# Reshaping a minibinder against ribulose-phosphate 3-epimerase

The target is a eukaryotic ribulose-phosphate 3-epimerase, or a portion of it: MPVAKISPSMLSCDFAFLAAEAKRMEKNGAEWLHLDVMDGHFVPNLTWGAPIIQAIRPHTEAYFAGGQMYTFHIEATEQPLALIKQIHEAGMQAGVAIKPKTSIDKVLSEVAENCDMILVMTVEPGFGGQSFMAECLPKVEALRRKYPNLDIEVDGGLSLETIDASADAGANVIVAGTGIFKAEKPDEVIATFKEKVNEAQKKFA

The starting binder has 78 residues: RRYPFSDDDDDDVFFLTSLFRIRYGGRSLPVPVRNIFPRAEFERRSGRDPAGILALMRELAARNQVFLDALAEEMERL

Co-folded model of the target and the binder:
């Protein structure tokens, strides 16, 4: 039975602010920290330019740690199984994401049987202000019913208002941005998400 | 607000995510880093075939690791 993994999602901006917020979320009980990086804005000129990057000692096992995972959108290639195989041959785990309008038929059976995690997006990619799309949750339910032990992630519009439906559908990896960061008590939100997910998972065991 | 998503279909995006584990203060923390691309840039850089996508993911992982080392050091300092 998969356990809850609550991943606060941070868009990188000011490096010092990001480090403080990452530490705060870890202190508030987050098991994972999800970072979103727009390519080309990854290294702001003023906050961590080339001299500071070159002087930094290795603190991570990210490149050398076992269990590293690469995740890609199913829509990115016409050969998803070949990509999964190549990721595995490189010694990594493989995750596969689907956009809201992509049929679950693209991933049921062959893809889901060969990957390590499925991400079901619950908002359309694009400009903010899009609401949680509950019509994506039947895809989560179909995956969970067929694969009781698969990590199933949801991302987009996750909050106290949407966690019950998402957990009841069978998601266990929860990515949330403003639903955690702008809450009055982020530690209580994270704890509630964990409780809801872990309780709901019992019905699939 | 224009990152990571747009309300225009012409601004469709693809994600490539690398999961890392960082160490700081005697702890070990999983950190997925999602790199976000406009469709046209993703297609240009990857060719949308498995070998091209994996090569792009490896390039991003190397850059992401440098960033995460810096982040972990700053978290340790704070």
């Amino acid at each position: 039975m998969p356990v809850a993994k609550i991943s606060p999602s941070m868009l990188s901006c000011d490096f010092a602010f990001l480090a403080a917020e990452a530490k705060r979320m870890e202190k508030n009980g987050a098991e994972w920290l999800h970072l979103d990086v727009m390519d080309g804005h990854f290294v702001p000129n003023l906050t961590w330019g080339a001299p500071i990057i070159q002087a930094i000692r290795p603190h991570t096992e990210a490149y050398f740690a076992g269990g590293q995972m690469y995740t890609f959108h199913i829509e990115a290639t016409e050969q998803p199984l070949a990509l999964i195989k190549q990721i595995h041959e490189a010694g990594m785990q493989a995750g596969v994401a689907i956009k809201p309008k992509t049929s679950i038929d693209k991933v049921l059976s062959e893809v889901a049987e060969n990957c390590d995690m499925i991400l079901v997006m619950t908002v359309e990619p694009g400009f903010g202000g899009q609401s949680f799309m509950a019509e994506c949750l039947p895809k989560v339910e179909a995956l969970r019913r067929k694969y009781p032990n698969l990590d199933i992630e949801v991302d987009g519009g996750l909050s106290l208002e949407t966690i019950d439906a998402s957990a009841d559908a069978g998601a266990n990896v929860i990515v949330a941005g403003t639903g955690i960061f702008k809450a009055e008590k982020p530690d209580e939100v994270i704890a509630t998400f964990k409780e809801k997910v872990n309780e709901a998972q019992k019905k699939f065991a | 607000r224009r990152y990571p998503f747009s309300d225009d279909d012409d601004d469709d995006v693809f994600f490539l995510t690398s999961l890392f584990r960082i160490r700081y203060g005697g702890r070990s923390l999983p950190v997925p880093v999602r790199n976000i691309f406009p469709r046209a840039e993703f297609e240009r850089r990857s060719g949308r075939d498995p070998a091209g996508i994996l090569a792009l993911m490896r390039e991003l992982a190397a850059r992401n690791q440098v960033f995460l080392d810096a982040l972990a050091e700053e978290m340790e300092r704070l």

The binder's first strand pairs with the target strand Q68–H73, and its second with the target strand W32–V37. Its long second helix runs from target L83, past Y70, to the target helix bearing A19 and K23.

Every structure and outcome here is a prediction model's judgment, and none is a laboratory measurement. Each step edits the template, meaning the best design so far. Residues belong to the binder unless marked as the target's.

## 1. F37D and R48K

F37 rests on target D39, while R48 hydrogen-bonds to the backbone of target E75 and A76. What happens with F37D and R48K?

The variant is far less likely to bind, by the model. It cannot be placed reliably on the target, so its contacts are unknown. Losing the ring may matter, or lysine may fail to reproduce arginine's hydrogen bonds.

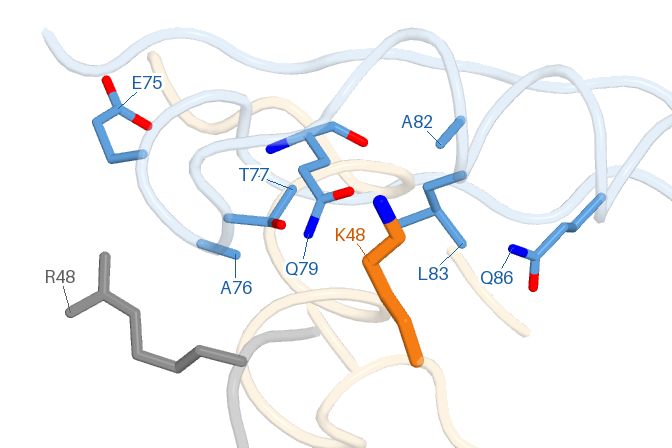
R48K is laid onto the template's pose near target E75, A76 and T77, with the old side chain gray, the new one orange and target residues blue. In every panel, a dashed line is a polar contact in that particular model; the description keeps to bonds found in a majority of the models.

## 2. R21E, R23K and I53S

R21 pairs with the backbone of target E61, R23 forms a salt bridge with that glutamate, and I53 lies against target A76, T77 and L83. How do R21E, R23K and I53S fare?

Predicted affinity is lower, and the template stays. E21 only grazes target G66, K23 has no stable partner, and S53 retains just target L83. R48 also trades its hydrogen bonds for a salt bridge to target E78. Both the strand and the helix probably lose grip.

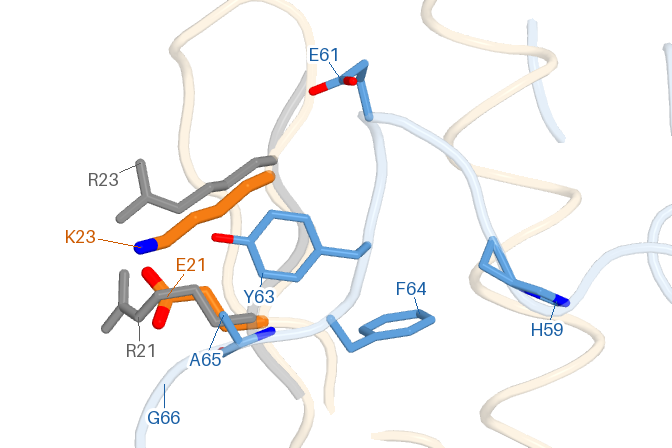
R21E and R23K appear beside target H59, E61 and G66.

## 3. F14G, T17N and N64M

F14 contacts target E75 and A76, T17 pairs with the backbone of target T71, and N64 brushes target F42. What follows from F14G, T17N and N64M?

The predicted effect is strongly negative, and no dependable complex emerges. Glycine and asparagine are poorer strand formers than the residues they replace, so the first strand may be destabilized, although no replacement is tested alone.

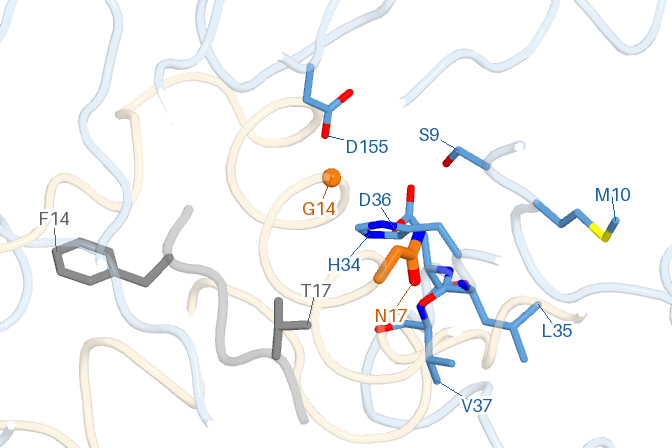
F14G and T17N are laid onto the template's pose, with target H34, D36 and D155 drawn.

## 4. S18F, Q65Y and D69E

S18 touches target Y70, Q65 touches target Y63, and D69 hydrogen-bonds to target H59 and T60. What do the larger side chains of S18F, Q65Y and D69E do?

They are expected to hurt. F18 and Y65 keep the same partners, while E69 loses steady contact. The lost hydrogen bonds may matter in this template, or the new rings may add bulk without improving the fit.

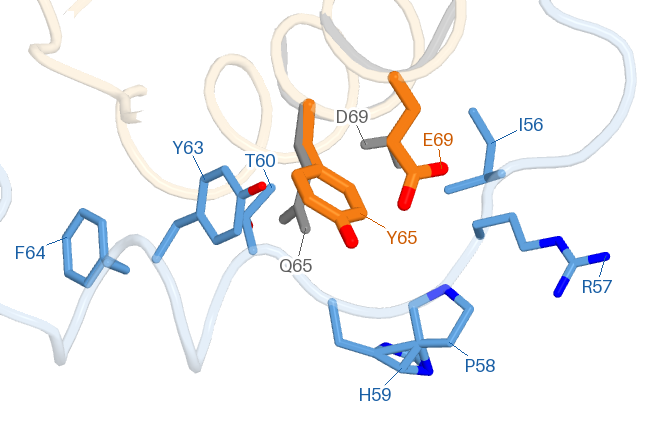
Q65Y and D69E are shown with target H59, T60 and Y63.

## 5. S18A, L29I and I36Y

S18 sits against target Y70. On the second strand, L29 meets target E26 and L33, and I36 meets target D36 and M38. How does the design respond to S18A, L29I and I36Y?

Predicted affinity is higher, and this becomes the template. Y36 keeps the old contacts, hydrogen-bonds to target D36 and reaches target P125 and G126. A18 stays on target Y70, and I29 on target L33. Tyrosine's reach and hydroxyl offer a plausible explanation, though the other replacements may contribute.

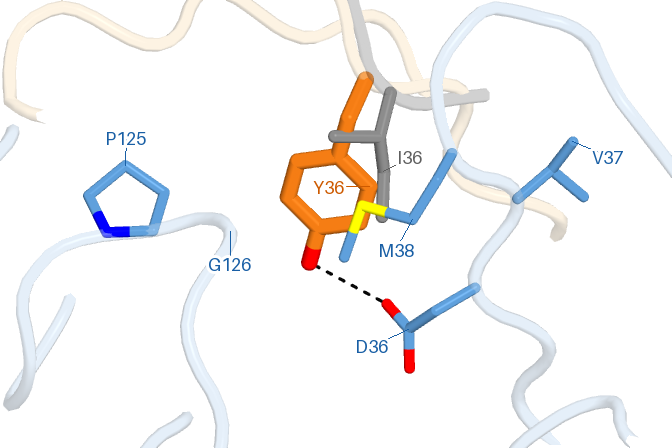
I36Y is shown among target D36, M38, P125 and G126.

## 6. P32E and N35H

In the second strand, P32 contacts target W32 and H34 and pairs with target L35, while N35 touches target V37. What comes of P32E and N35H?

The pair is superior by the score and carries forward. E32 adds a backbone hydrogen bond with target L33 and a hydrogen bond to target H34, while H35 stays on target V37. Proline lacks a backbone NH, so replacing it probably improves strand pairing enough to offset the nearby negative charge of target E153.

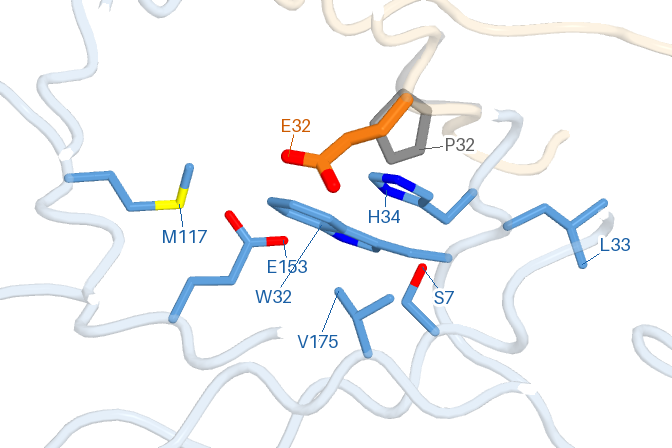
P32E appears with target L33, H34 and E153.

## 7. V13Q, T17H and R34W

V13 nestles against the target loop P125–F127, T17 pairs with target T71, and R34 forms a salt bridge with target D155. Where do V13Q, T17H and R34W lead?

Predicted affinity is much lower. Backbone pairing survives, and H17 and W34 even add contacts with target M69 and L119, respectively. However, the salt bridge disappears and Q13 leaves the loop, suggesting that the extra packing cannot make up for those losses.

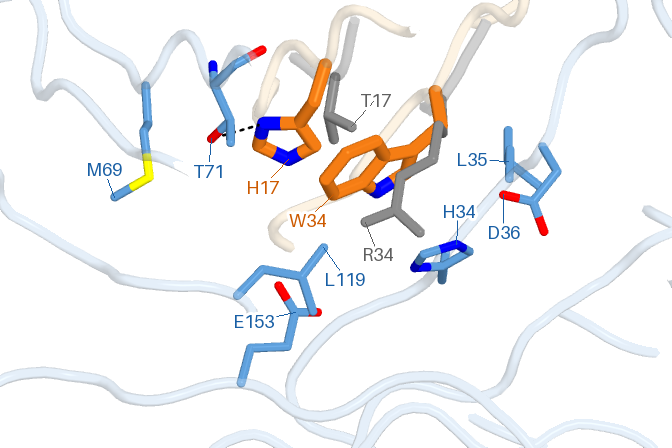
R34W and T17H are shown near target H34, M69, T71 and L119.

## 8. E32N, L54G and E73P

E32 hydrogen-bonds to target H34. In the long helix, L54 leans on target Y70 and Q86, and E73 skims target A55. What is the effect of E32N, L54G and E73P?

This variant is inferior by the score. N32 preserves strand pairing but loses the hydrogen bond to target H34, G54 makes only faint contact, and P73 has no lasting partner. Glycine and proline also tend to disrupt helices, which may outweigh any relief of repulsion from target E153.

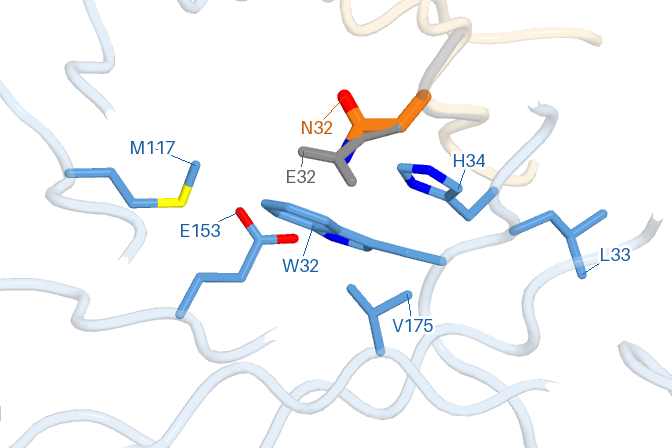
E32N is drawn beside target L33, H34 and E153.

## 9. R1T, D11W and R45T

In the opening loop, R1 touches target G129 and D11 grazes target F127. R45, in the first helix, forms a salt bridge with target D39. How do R1T, D11W and R45T compare with the template?

Predicted affinity is about the same, so the template stays. W11 settles on target E124 and F127, T1 makes little contact, and T45 gives up the salt bridge. Either gains and losses cancel, or these contacts count for little.

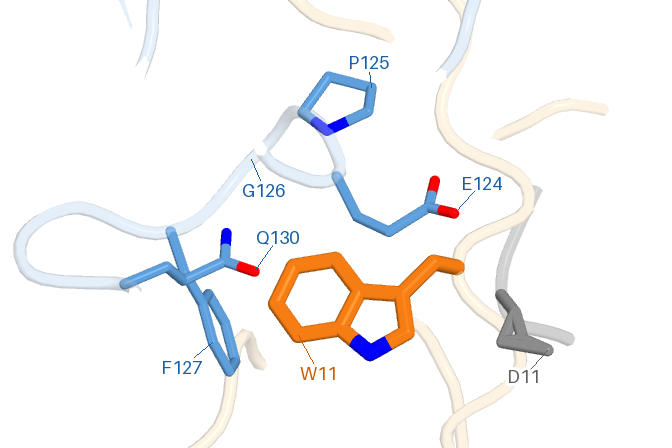
D11W is shown by target E124 and F127.

## 10. P30M, A70G and E76A

P30, in the second strand, contacts target W32 and pairs with target L33. In the long helix, A70 touches target F15 and E76 has no regular partner. What do P30M, A70G and E76A bring?

The predicted effect is positive, and all three enter the template. M30 adds backbone pairing with target E31 and packing against target Q68, while neither G70 nor A76 holds a contact. Replacing a strand proline again seems to extend the pairing, though its share is not isolated.

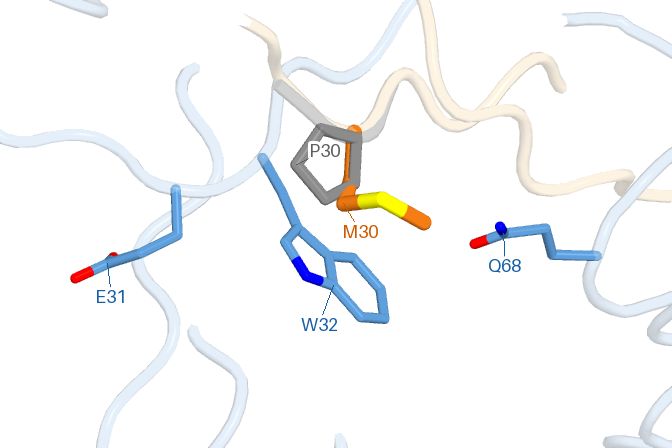
P30M appears with target E31, W32 and Q68.

## 11. F42Y, R63M and L78N

F42 rests on target A76, and R63 scarcely reaches target G40. The terminal L78 covers target A19 and A20, its backbone bonding to target K23. What results from F42Y, R63M and L78N?

The design is less likely to bind, by the model. Y42 and M63 keep their predecessors' contacts, but N78 merely brushes target K23. The likeliest cost is the loss of leucine, since a polar amide poorly matches a patch of alanines.

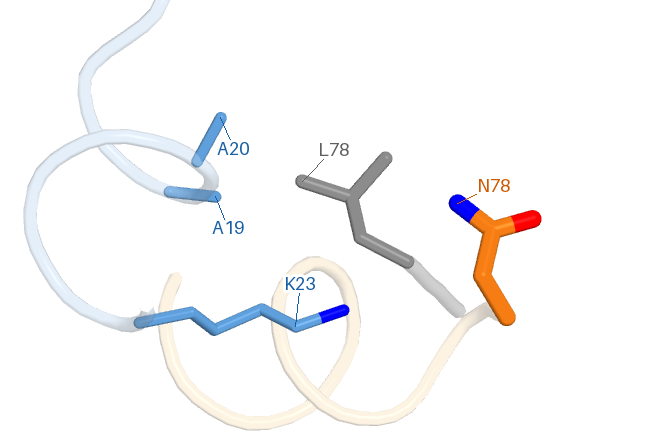
L78N is shown alongside target A19, A20 and K23.

## 12. I22V, I29L and E73A

I22 has no stable target contact, I29 lies against target E26, E31, W32 and L33, and E73 touches target R57. Do I22V, I29L and E73A shift the prediction?

The predicted effect is neutral, and they are not kept. L29 retains all but target W32, while V22 and A73 have no steady partners. Position 29 appears to accept either branched hydrophobic residue.

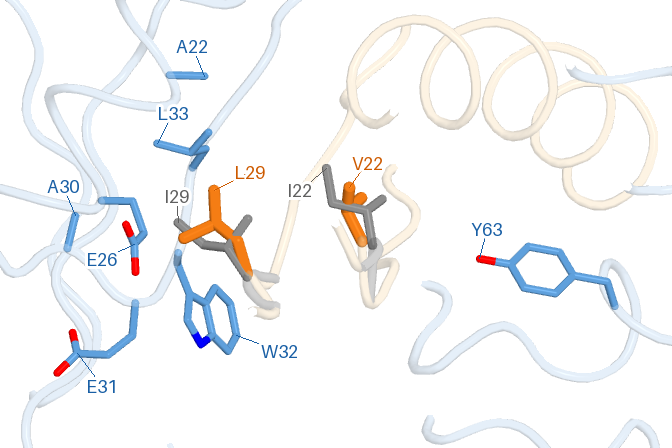
I29L and I22V are drawn with target E26, E31, W32 and L33.

## 13. H35N, R63E and E73A

H35 contacts target V37, R63 grazes target G40, and E73 meets target R57. What changes with H35N, R63E and E73A?

The variant is level by the score, leaving the template in place. N35 still touches target V37, while E63 and A73 disengage. Restoring asparagine at no evident cost hints that P32E matters more than N35H in step 6.

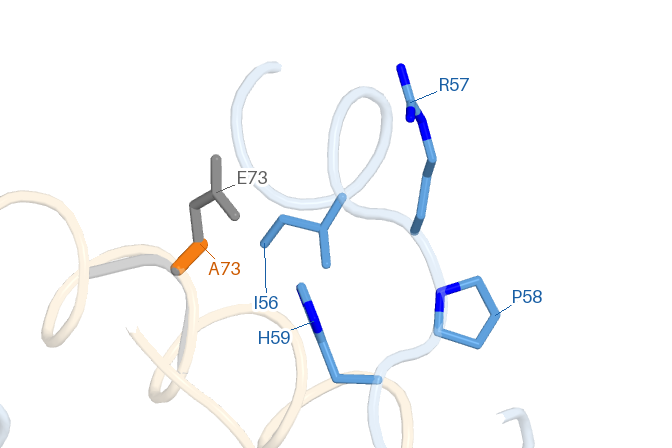
E73A appears near target I56, R57 and P58.

## 14. F67K, D69G and E73D

Along the long helix, F67 contacts target L18, F42 and W48, D69 now only skims target Y63, and E73 touches target R57. How do F67K, D69G and E73D turn out?

The design is about as likely to bind, by the model, and the template stands. K67 keeps only target W48, D73 meets target I56, and G69 brushes that same residue. The contacts do not explain why losing so much aromatic packing costs so little.

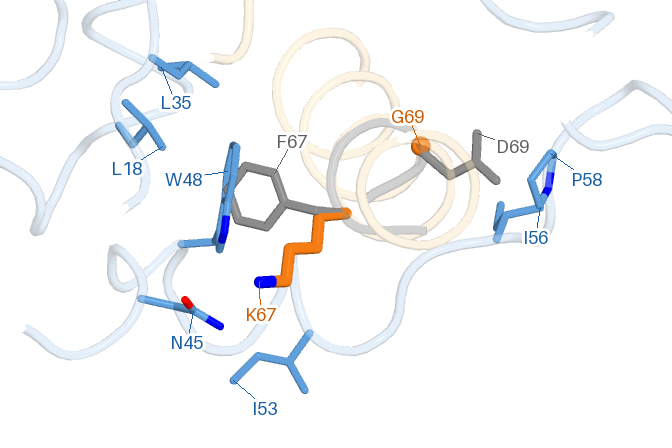
F67K and D69G are shown with target L18, W48 and I56.

## 15. P4R, H35N and G70A

P4 lies on target M38, H35 on target V37, and G70 has no consistent partner. What happens with P4R, H35N and G70A?

Predicted affinity is essentially unchanged, so none is adopted. R4 moves to target F127, N35 keeps target V37, and A70 lightly touches target W48 and I56. This suggests that glycine at position 70 contributes little in step 10.

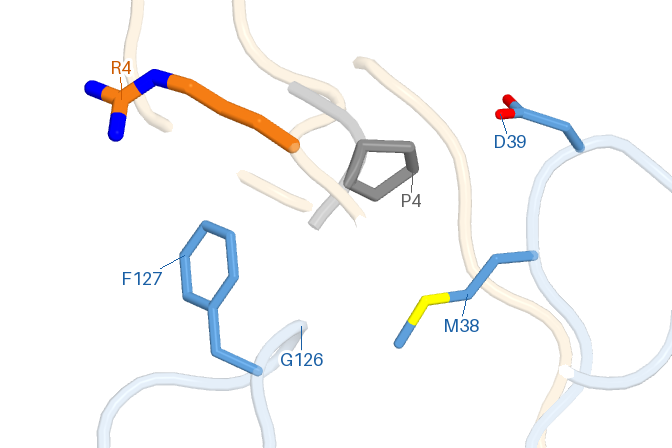
P4R is drawn near target M38 and F127.

## 16. F15R, L19V and A76I

In the first strand, F15 fits among target H73, A97, M121 and P125, and L19 contacts target W32 and M69. A76 has no steady partner. What follows from F15R, L19V and A76I?

They are expected to hurt greatly. R15 gains a salt bridge with target D155 but loses target A97, P125 and the backbone hydrogen bond to target H73. V19 keeps its partners, and I76 grazes target K23. Placing a charge in a largely nonpolar pocket is the probable cost, though the shorter valine may add to it.

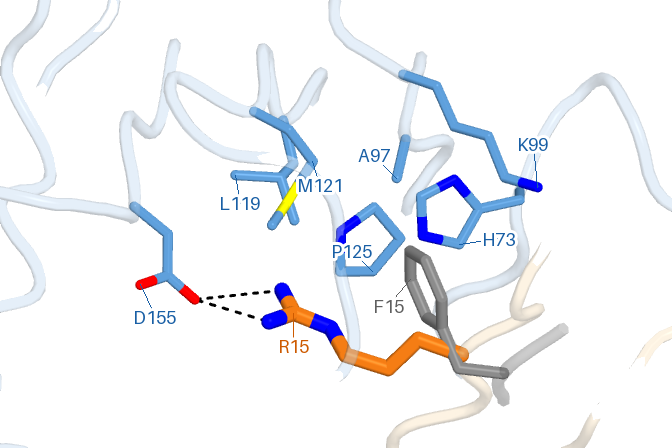
F15R is shown among target H73, A97, M121 and D155.

## What this target wants

The best design comes from step 10 and carries S18A, L29I, P30M, P32E, N35H, I36Y, A70G and E76A. It is far superior to the start by the score, with a confidently predicted interface.

Its sequence is: RRYPFSDDDDDDVFFLTALFRIRYGGRSIMVEVRHYFPRAEFERRSGRDPAGILALMRELAARNQVFLDGLAEEMARL

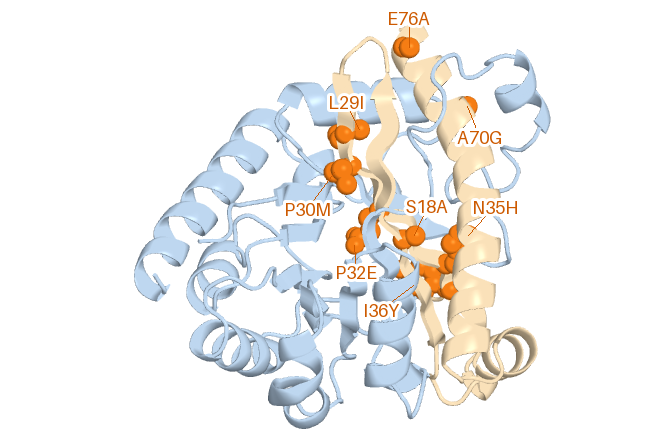
The final complex shows the target in pale blue, the binder in pale orange and the side chains that differ from the start as orange spheres.

Because the replacements come in groups, the role of each position is an inference. The predictions favor two well-paired binder strands, with residues that supply a backbone NH at 30 and 32, such as methionine and glutamate. They also favor hydrophobic V13, aromatic F14 and F15, a small residue at 18, R34 facing target D155, and Y36 spanning target D36 and P125. Beyond the strands, they favor keeping R48 for its hydrogen bonds and nonpolar side chains at 53, 54 and 78.

Binder positions 29, 35, 67 and 70 appear more tolerant. The predictions argue against proline in the second strand or long helix, glycine at 14 or 54, charge at 15 or 37, and polar replacements at 13, 53 or 78.